Side-chain replacements in a minibinder against a Methylocystis bryophila SCP domain

The target is an SCP domain-containing protein from Methylocystis bryophila. Its site is an exposed strand edge flanked by helices and loops.

Target sequence: MYRIGLSACAALVLAGCNSTEPASTGLLQPPEHHALESGGASLDENVAREMISLYRKTNGLAEVANDPALQKAAQFQANAMAEAGRLDHNVKGTFLKRIAACGRGRGYAVENVSAGYKSFDAALAGWRRSKLHNENLLEPHVRRMGIATAYAPEARYKVFWALIMSD

Starting minibinder, 77 residues: MIILEEKTKKIGDFTYIYRKYEADGKIYEKTDKIPDDPDIPIQSLAYLELDENGNLISVMYHDVYDPKTGKWITSKG

Predicted structure:
């Protein structure tokens, strides 16, 4: 049990898990586990928060933090749109009702939704190119966000995106 | 959402889908403008301002009509 065999084990890592890629279980999950990913666009919520916060900071605004309640509300919305094959803020309950359910009962809340972008970078660029979506990204009163994506294999648009931001 | 009425019309490179629907006890009318080319993404937005008690001060949606108030809940600008 020597370094070569065993350390490899440490390297192991054998544990073998490494790590050459990050996903929490991705190292031990070969490609045939794609069913777990649903085949839609991937989303790293921490990277999304960093990109949005950098954009806000370059515009003189406060950074935003991921919020578990807003993420849950965004995931509910993305799933609802994917299930309906429809881009709408009110597919399963209204945006007002969804924000109230998050315990975000005062101040400001905004939502940007998209269908058809194949990466977060593309969705963000699309929002930045739209005057009103960009105004939502740069809402001065918000400090928290939640973002989600959902896959709709049978719909005209295969991927739906939802970003919610609030104070 | 419960769809009460839906009409579709193709104009140029777009398909327009009118819907009258109910959500959370309110009736809405909305027309979506959908590119015929599925490689062109679509997007929408919403904005809410609430007071300290959670009462709605203002709301904006992209082109949602509220028949109870007779007003369009439109995008900002």
């Amino acid at each position: 049990m020597y370094r070569i065999g065993l350390s490899a084990c440490a390297a192991l890592v054998l544990a073998g898990c490494n790590s050459t890629e990050p996903a929490s279980t991705g190292l031990l999950q070969p490609p045939e586990h794609h069913a777990l990913e649903s085949g839609g666009a991937s989303l790293d919520e921490n990277v999304a928060r960093e990109m949005i916060s950098l954009y806000r900071k370059t515009n003189g605004l406060a950074e935003v933090a991921n919020d578990p309640a807003l993420q849950k509300a965004a995931q509910f919305q993305a799933n609802a749109m994917a299930e309906a094959g429809r881009l709408d803020h009110n597919v399963k309950g209204t945006f007002l009702k969804r924000i109230a359910a998050c315990g975000r009962g005062r101040g400001y809340a905004v939502e940007n939704v998209s269908a058809g972008y194949k990466s977060f970078d593309a969705a963000l660029a699309g929002w930045r190119r739209s005057k009103l979506h960009n105004e939502n990204l740069l809402e001065p009163h918000v400090r928290r966000m939640g973002i989600a994506t959902a896959y709709a294999p049978e719909a005209r648009y295969k991927v739906f995106w939802a970003l919610i931001m609030s104070d | 959402m419960i769809i009460l009425e839906e009409k579709t019309k193709k104009i140029g490179d777009f398909t327009y889908i009118y819907r009258k629907y109910e959500a959370d006890g309110k009736i809405y009318e909305k027309t979506d403008k959908i590119p015929d080319d599925p490689d062109i993404p679509i997007q929408s937005l919403a904005y809410l301002e609430l007071d300290e008690n959670g009462n709605l001060i203002s709301v904006m949606y992209h082109d949602v009509y509220d028949p109870k108030t007779g007003k369009w809940i439109t995008s900002k600008g």

The binder's fourth strand pairs, backbone to backbone, with target Ala109 through Ala115. Target Phe95 and Leu96 lie near one end of this pairing, Trp127 and His133 toward the other, and the loop bearing Asp88, His89 and Asn90 runs alongside.

All structures and outcomes here are computed, and none has been tested by experiment. Each mutant is compared with its parent, the best design so far.

1. Q: Up, down or flat: predicted binding after Y28F and I57K? A: Up. On the binder's third strand, Tyr28 only grazes target Asn90 and Thr94, whereas phenylalanine rests against both. Losing the hydroxyl may let the ring settle closer. Binder position 57 has no lasting contact either way, but the two effects cannot be separated. Both replacements carry forward.

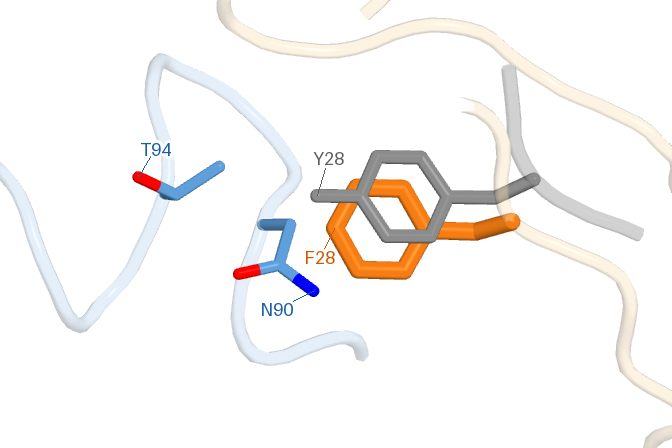
Y28F beside target Asn90 and Thr94, with the old side chain gray, the new one orange and target residues blue. These views use one predicted model apiece and draw its polar contacts as dashes; a bond that most other predictions lack is treated as absent in the text.

2. Q: Do K30Y, L50D and W72S make this a better binder? A: No, a far worse one is predicted, with no reliable placement. In the parent, Lys30 forms a salt bridge with target Asp88, Leu50 lies against target Leu96, and Trp72 has no steady contact. Removing a charge pair and putting a carboxylate on a nonpolar patch could both be costly.

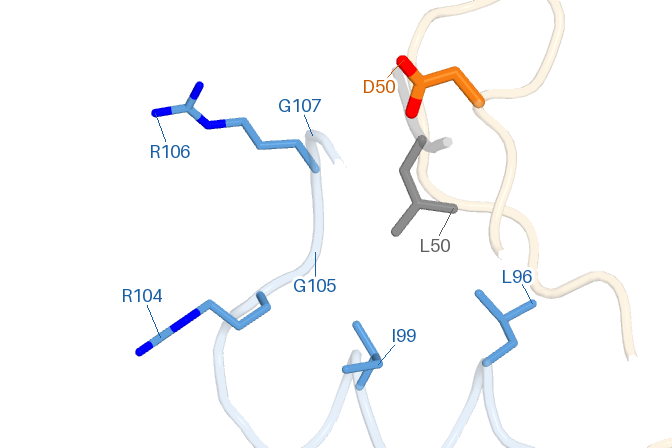
L50D laid onto the parent's pose, near target Leu96, Gly105 and Arg106.

3. Q: Is D37N with D39N an upgrade over the parent? A: No, it's a large predicted downgrade, and the binder's position becomes uncertain. In the parent's loop, Asp37 just brushes target Arg156 and Tyr157, and Asp39 has no regular partner. Two negative charges disappear, but these sparse contacts do not explain the drop.

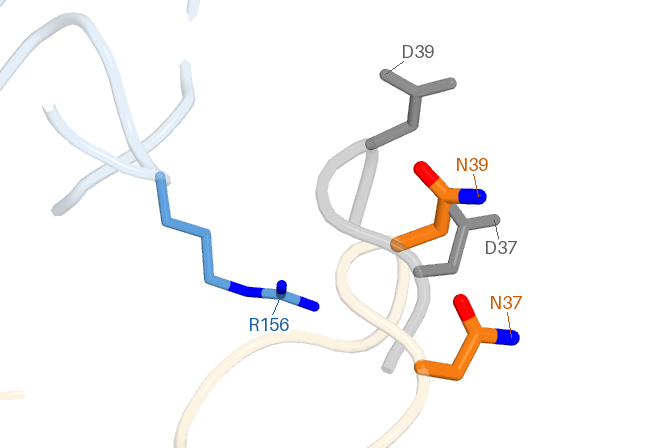
D37N and D39N laid onto the parent's pose, near target Arg156.

4. Q: Is predicted binding up, down or flat after I40A and L50F? A: Far down. Binder position 40 keeps its backbone hydrogen bond to target Tyr157, and Phe50 retains leucine's contacts while adding packing against target Gly107. Elsewhere, binder Pro38 leaves target Arg156, and binder Gln43 loses its hydrogen bond to target Tyr117. Either replacement might be loosening the fit around the binder's loop.

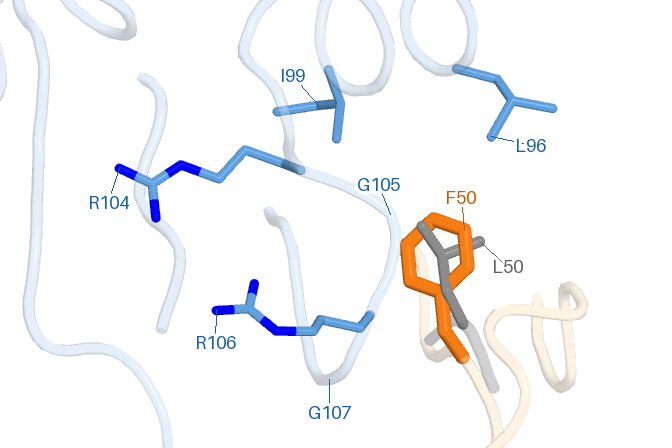
L50F among target Leu96, Ile99 and Arg104 through Gly107.

5. Q: Do Y47I and L48M improve the binder? A: No, it is predicted to be much worse, and no dependable complex emerges. Both positions lie on the pairing strand, where the parent's Tyr47 covers target Tyr108 and Val110, and its Leu48 meets target Phe95, Leu96 and Ile99. The replacements are nonpolar, which suggests that shape matters here as well as hydrophobicity.

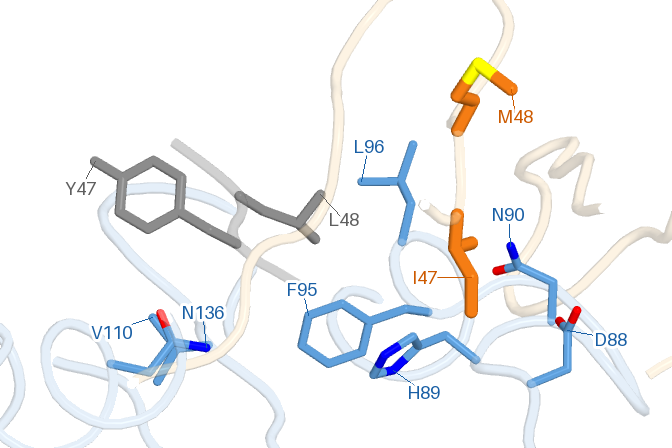
Y47I and L48M laid onto the parent's pose, near target Phe95, Leu96 and Val110.

6. Q: Are D39N and N55K an upgrade for binding? A: No, they're a steep predicted downgrade, with no clear docking arrangement. Neither binder position steadily touches the target in the parent, so contacts offer no explanation. This mutant shares D39N with mutant 3, but neither tests it alone.

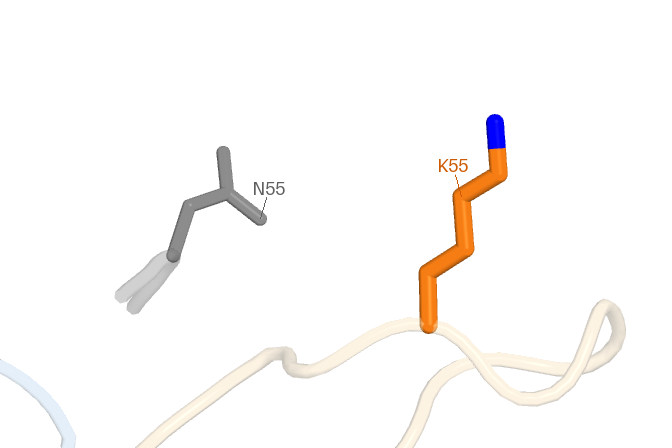
N55K laid onto the parent's pose, with no target residue close enough to draw.

7. Q: Up, down or flat: expected binding after P35K, P41H and L45D? A: Sharply down, and the mutant cannot be placed with confidence. The parent's Leu45 sits against target Leu132 and His133, where aspartate would probably pay to shed its water. Its Pro35 makes a backbone hydrogen bond to target Arg156, and its Pro41 leans on target Gly116 and Tyr117. Replacing both prolines may also slacken the approach to the pairing strand.

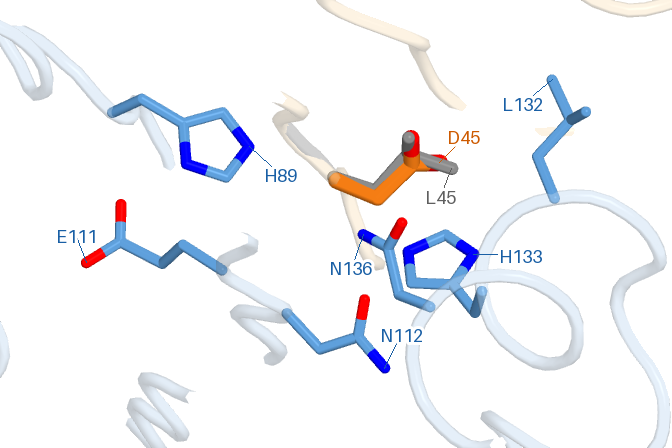
L45D near target His89, Leu132, His133 and Asn136.

8. Q: Do I40F, L45F and L48F make a better binder? A: No, the prediction is for a far worse one. All three phenylalanines preserve the old contacts, and binder Met60 gains some with target His89 and Asn90. However, binder Ala46 loses its backbone hydrogen bond to target His89, and binder Tyr47 and Glu49 let go of target Tyr108. The added bulk may distort the strand's fit.

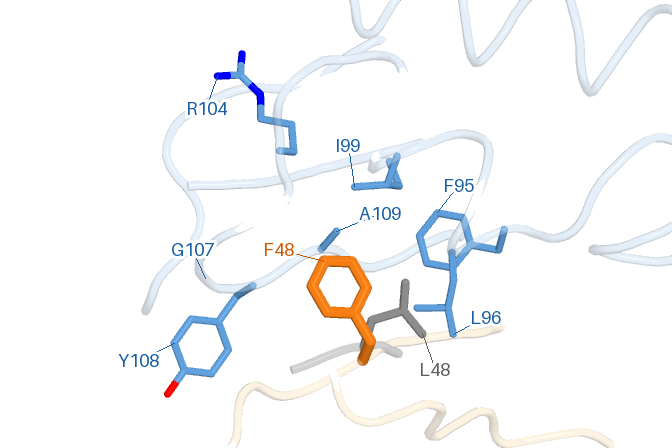
L48F beside target Phe95, Leu96, Ile99 and Ala109.

9. Q: Is the combination of D37N, D39N and S58V an upgrade over the parent? A: Yes, it's a predicted upgrade. The asparagines engage the target no more than the aspartates do. On the binder's fifth strand, though, Val58 reaches target Phe95 and Leu96, where serine has no steady contact. Mutant 3 differs only in lacking S58V, so valine earns the credit in this setting, probably by covering that hydrophobic patch and favoring strand geometry. All three replacements carry forward.

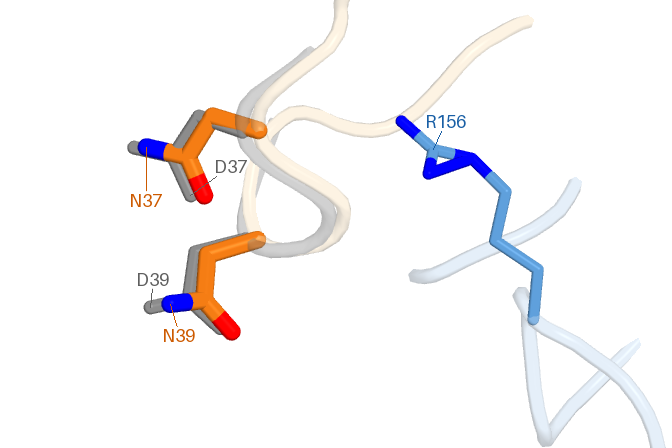
D37N and D39N near target Arg156.

10. Q: Does modelled binding go up, go down or stay flat after I34V and Q43L? A: Up. Binder position 34 only skims target Arg156 and Tyr157, before and after. Binder Gln43 hydrogen-bonds to target Tyr117 and the Gly126 backbone; leucine gives up those bonds and nestles against target Tyr117, Trp127 and His133. These rings plausibly prefer a nonpolar neighbor, although Q43L is not tested alone. New backbone hydrogen bonds also link binder Asn39 to target Gln29 and binder Leu45 to target His133. This mutant becomes the parent.

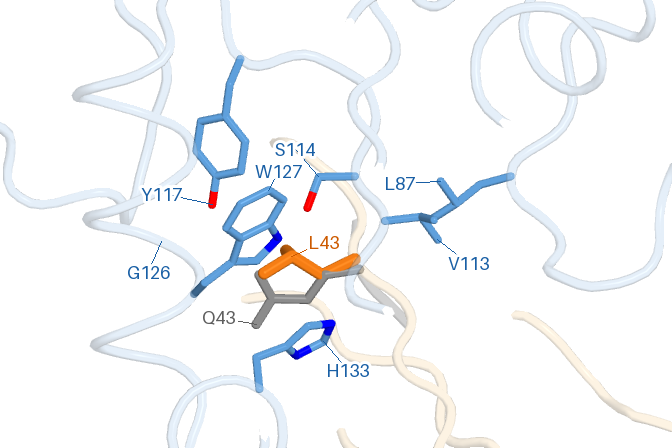
Q43L among target Tyr117, Trp127 and His133.

11. Q: Do D24Y, Y47D and W72N make this a better binder? A: No, a much worse one is predicted, with no trustworthy bound structure. The parent's Asp24 hydrogen-bonds to target Thr94, its Tyr47 covers target Val110, and its Trp72 now lies against target Leu27, Arg129 and Ser130. Trading two large rings for small polar groups likely sacrifices packing, while tyrosine may not reproduce the aspartate's bonds.

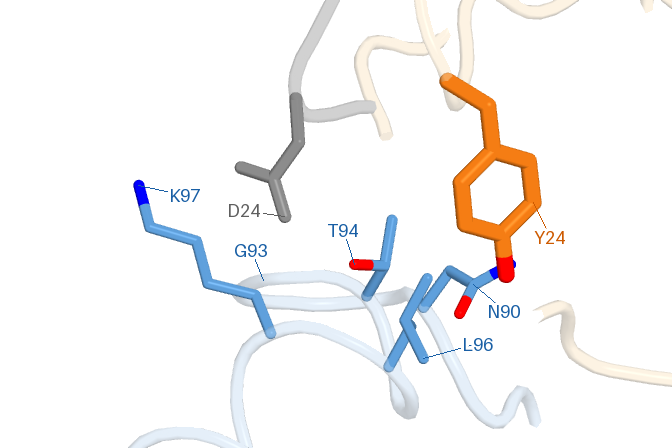
D24Y laid onto the parent's pose, near target Thr94 and Lys97.

12. Q: Are Y21K, L45A and V58K an upgrade over the parent? A: No, they're a large computed downgrade, and the binder shifts. Its Lys21 exchanges tyrosine's hydrogen bond to target Asn90 for a salt bridge with target Asp88. Its Ala45 still touches target Leu132 and His133, but loses the backbone bond to the latter. Its Lys58 abandons target Phe95 and Leu96, consistent with that patch wanting a nonpolar partner.

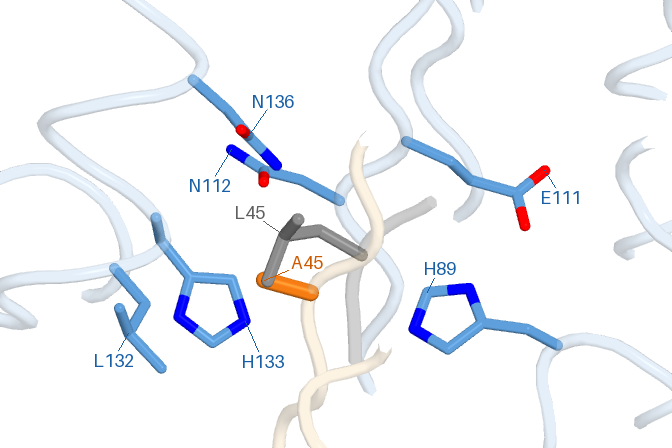
L45A near target His89, Leu132 and His133, with the parent laid onto the new pose.

13. Q: Up, down or flat: predicted binding after Y21L, N39V and L43M? A: Far down. Binder Leu21 loses tyrosine's hold on target Asn90, and binder Val39 meets target Gly116 and Tyr157 in place of the backbone link to Gln29. Binder Met43 keeps target Trp127 and His133 but swaps Tyr117 for Gly126. The binder moves and its Met1 loses contacts, so a weaker grip on the target's Asn90 loop may contribute.

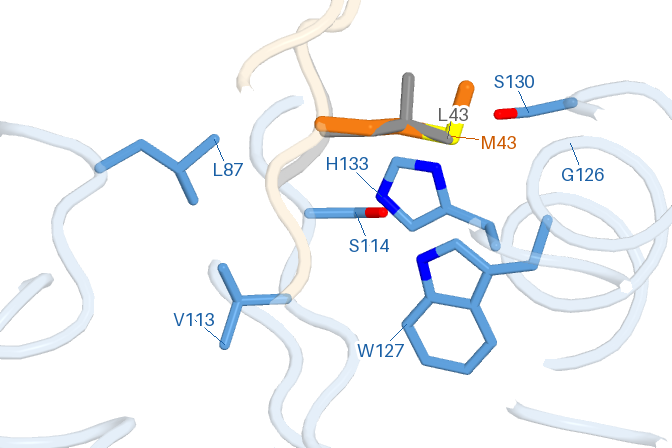
L43M beside target Gly126, Trp127 and His133.

14. Q: Do A23D and L43F yield a better binder? A: No, a far worse one is expected. Locally both look attractive: binder Asp23 forms a salt bridge with target Lys97 where alanine hardly reaches the target, and binder Phe43 adds target Ser114 and Gly126 to leucine's contacts. Yet binder Met1 detaches from target Asp88 and Val91, and binder Asp32 approaches the like-charged target Asp88. These distant costs may outweigh the local gains.

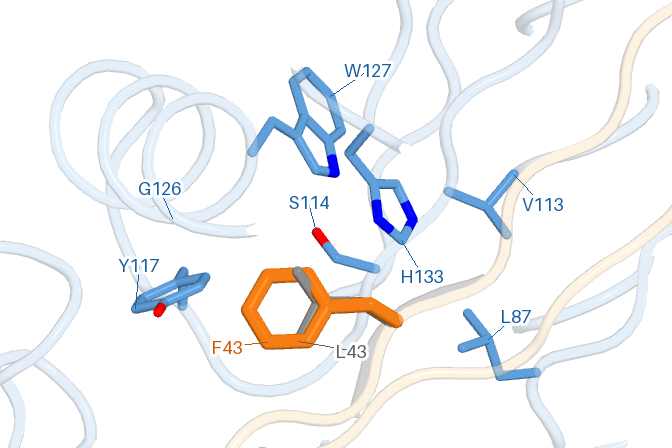
L43F among target Ser114, Tyr117, Gly126, Trp127 and His133.

15. Q: Is the mutant with L43V, L45K and M60K an upgrade? A: No, it's a severe predicted downgrade, with no settled position on the target. The parent's Leu45 touches target Leu132 and His133, and its Met60 touches target His89, so the lysines would probably bring charge into close-packed surroundings. Valine at binder position 43 may also be too short to reach the rings that leucine contacts.

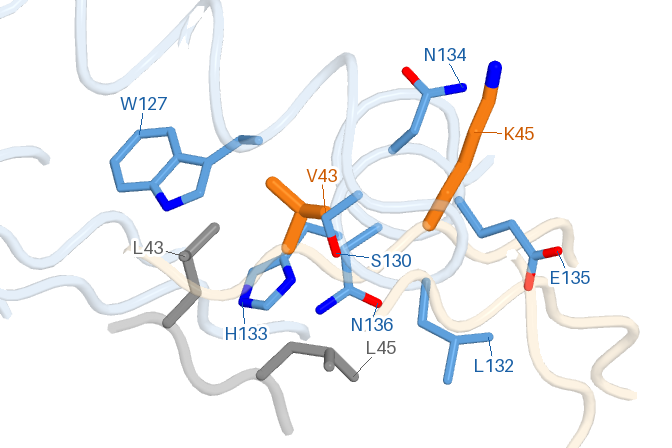
L45K and L43V laid onto the parent's pose, near target Trp127, Leu132 and His133.

16. Q: Is computed binding up, down or flat after K26I and L43Q? A: Down. Binder Gln43 recovers its hydrogen bonds to target Tyr117 and Gly126, but the backbone bonds to target Gln29 and His133 gained in mutant 10 vanish. Binder position 26 has no lasting contact in either form. This supports a preference for leucine at 43, although an effect of K26I cannot be excluded.

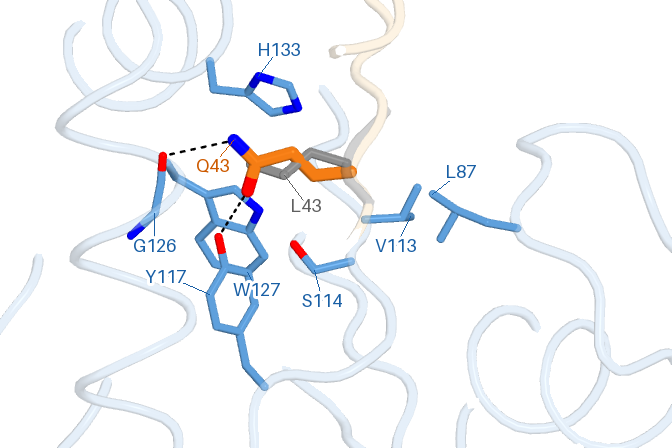
L43Q beside target Tyr117, Gly126, Trp127 and His133.

The best design overall is mutant 10, which carries Y28F, I34V, D37N, D39N, Q43L, I57K and S58V. It is predicted to bind far better than the start, in a confidently modelled complex.

Final sequence: MIILEEKTKKIGDFTYIYRKYEADGKIFEKTDKVPDNPNIPILSLAYLELDENGNLKVVMYHDVYDPKTGKWITSKG

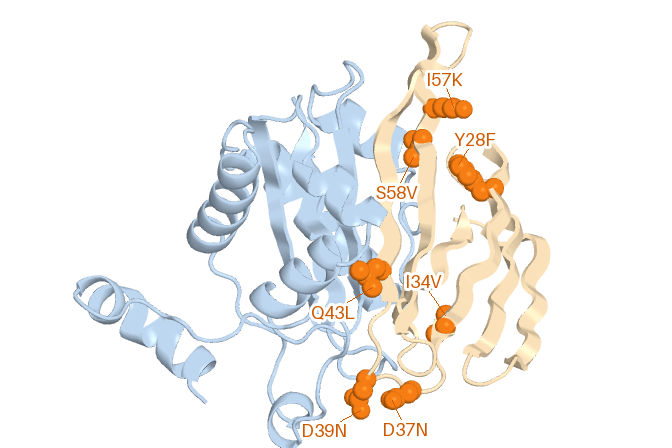
The final complex, with the target pale blue, the binder pale orange and side chains that differ from the start as orange spheres.

What does this target want? The predictions favor a binder strand, Ile42 through Leu48, that pairs with the target's strand edge and presents mostly nonpolar side chains. Binder Leu43 suits target Tyr117 and Trp127, binder Leu45 suits target Leu132 and His133, and binder Leu48 and Val58 cover target Phe95. The valine has the most direct support. Around this core, the favored designs keep polar links from binder Tyr21, Asp24 and Lys30 to target Asn90, Thr94 and Asp88, respectively.

The predictions disfavor mutants with charge at binder positions 45, 47, 50, 58 or 60, or with phenylalanine in place of the leucines at 43, 45, 48 or 50. Those replacements all come in combinations, so each warning is an inference. Overall, they favor moderately sized hydrophobic side chains that fit while leaving the surrounding backbone hydrogen bonds intact.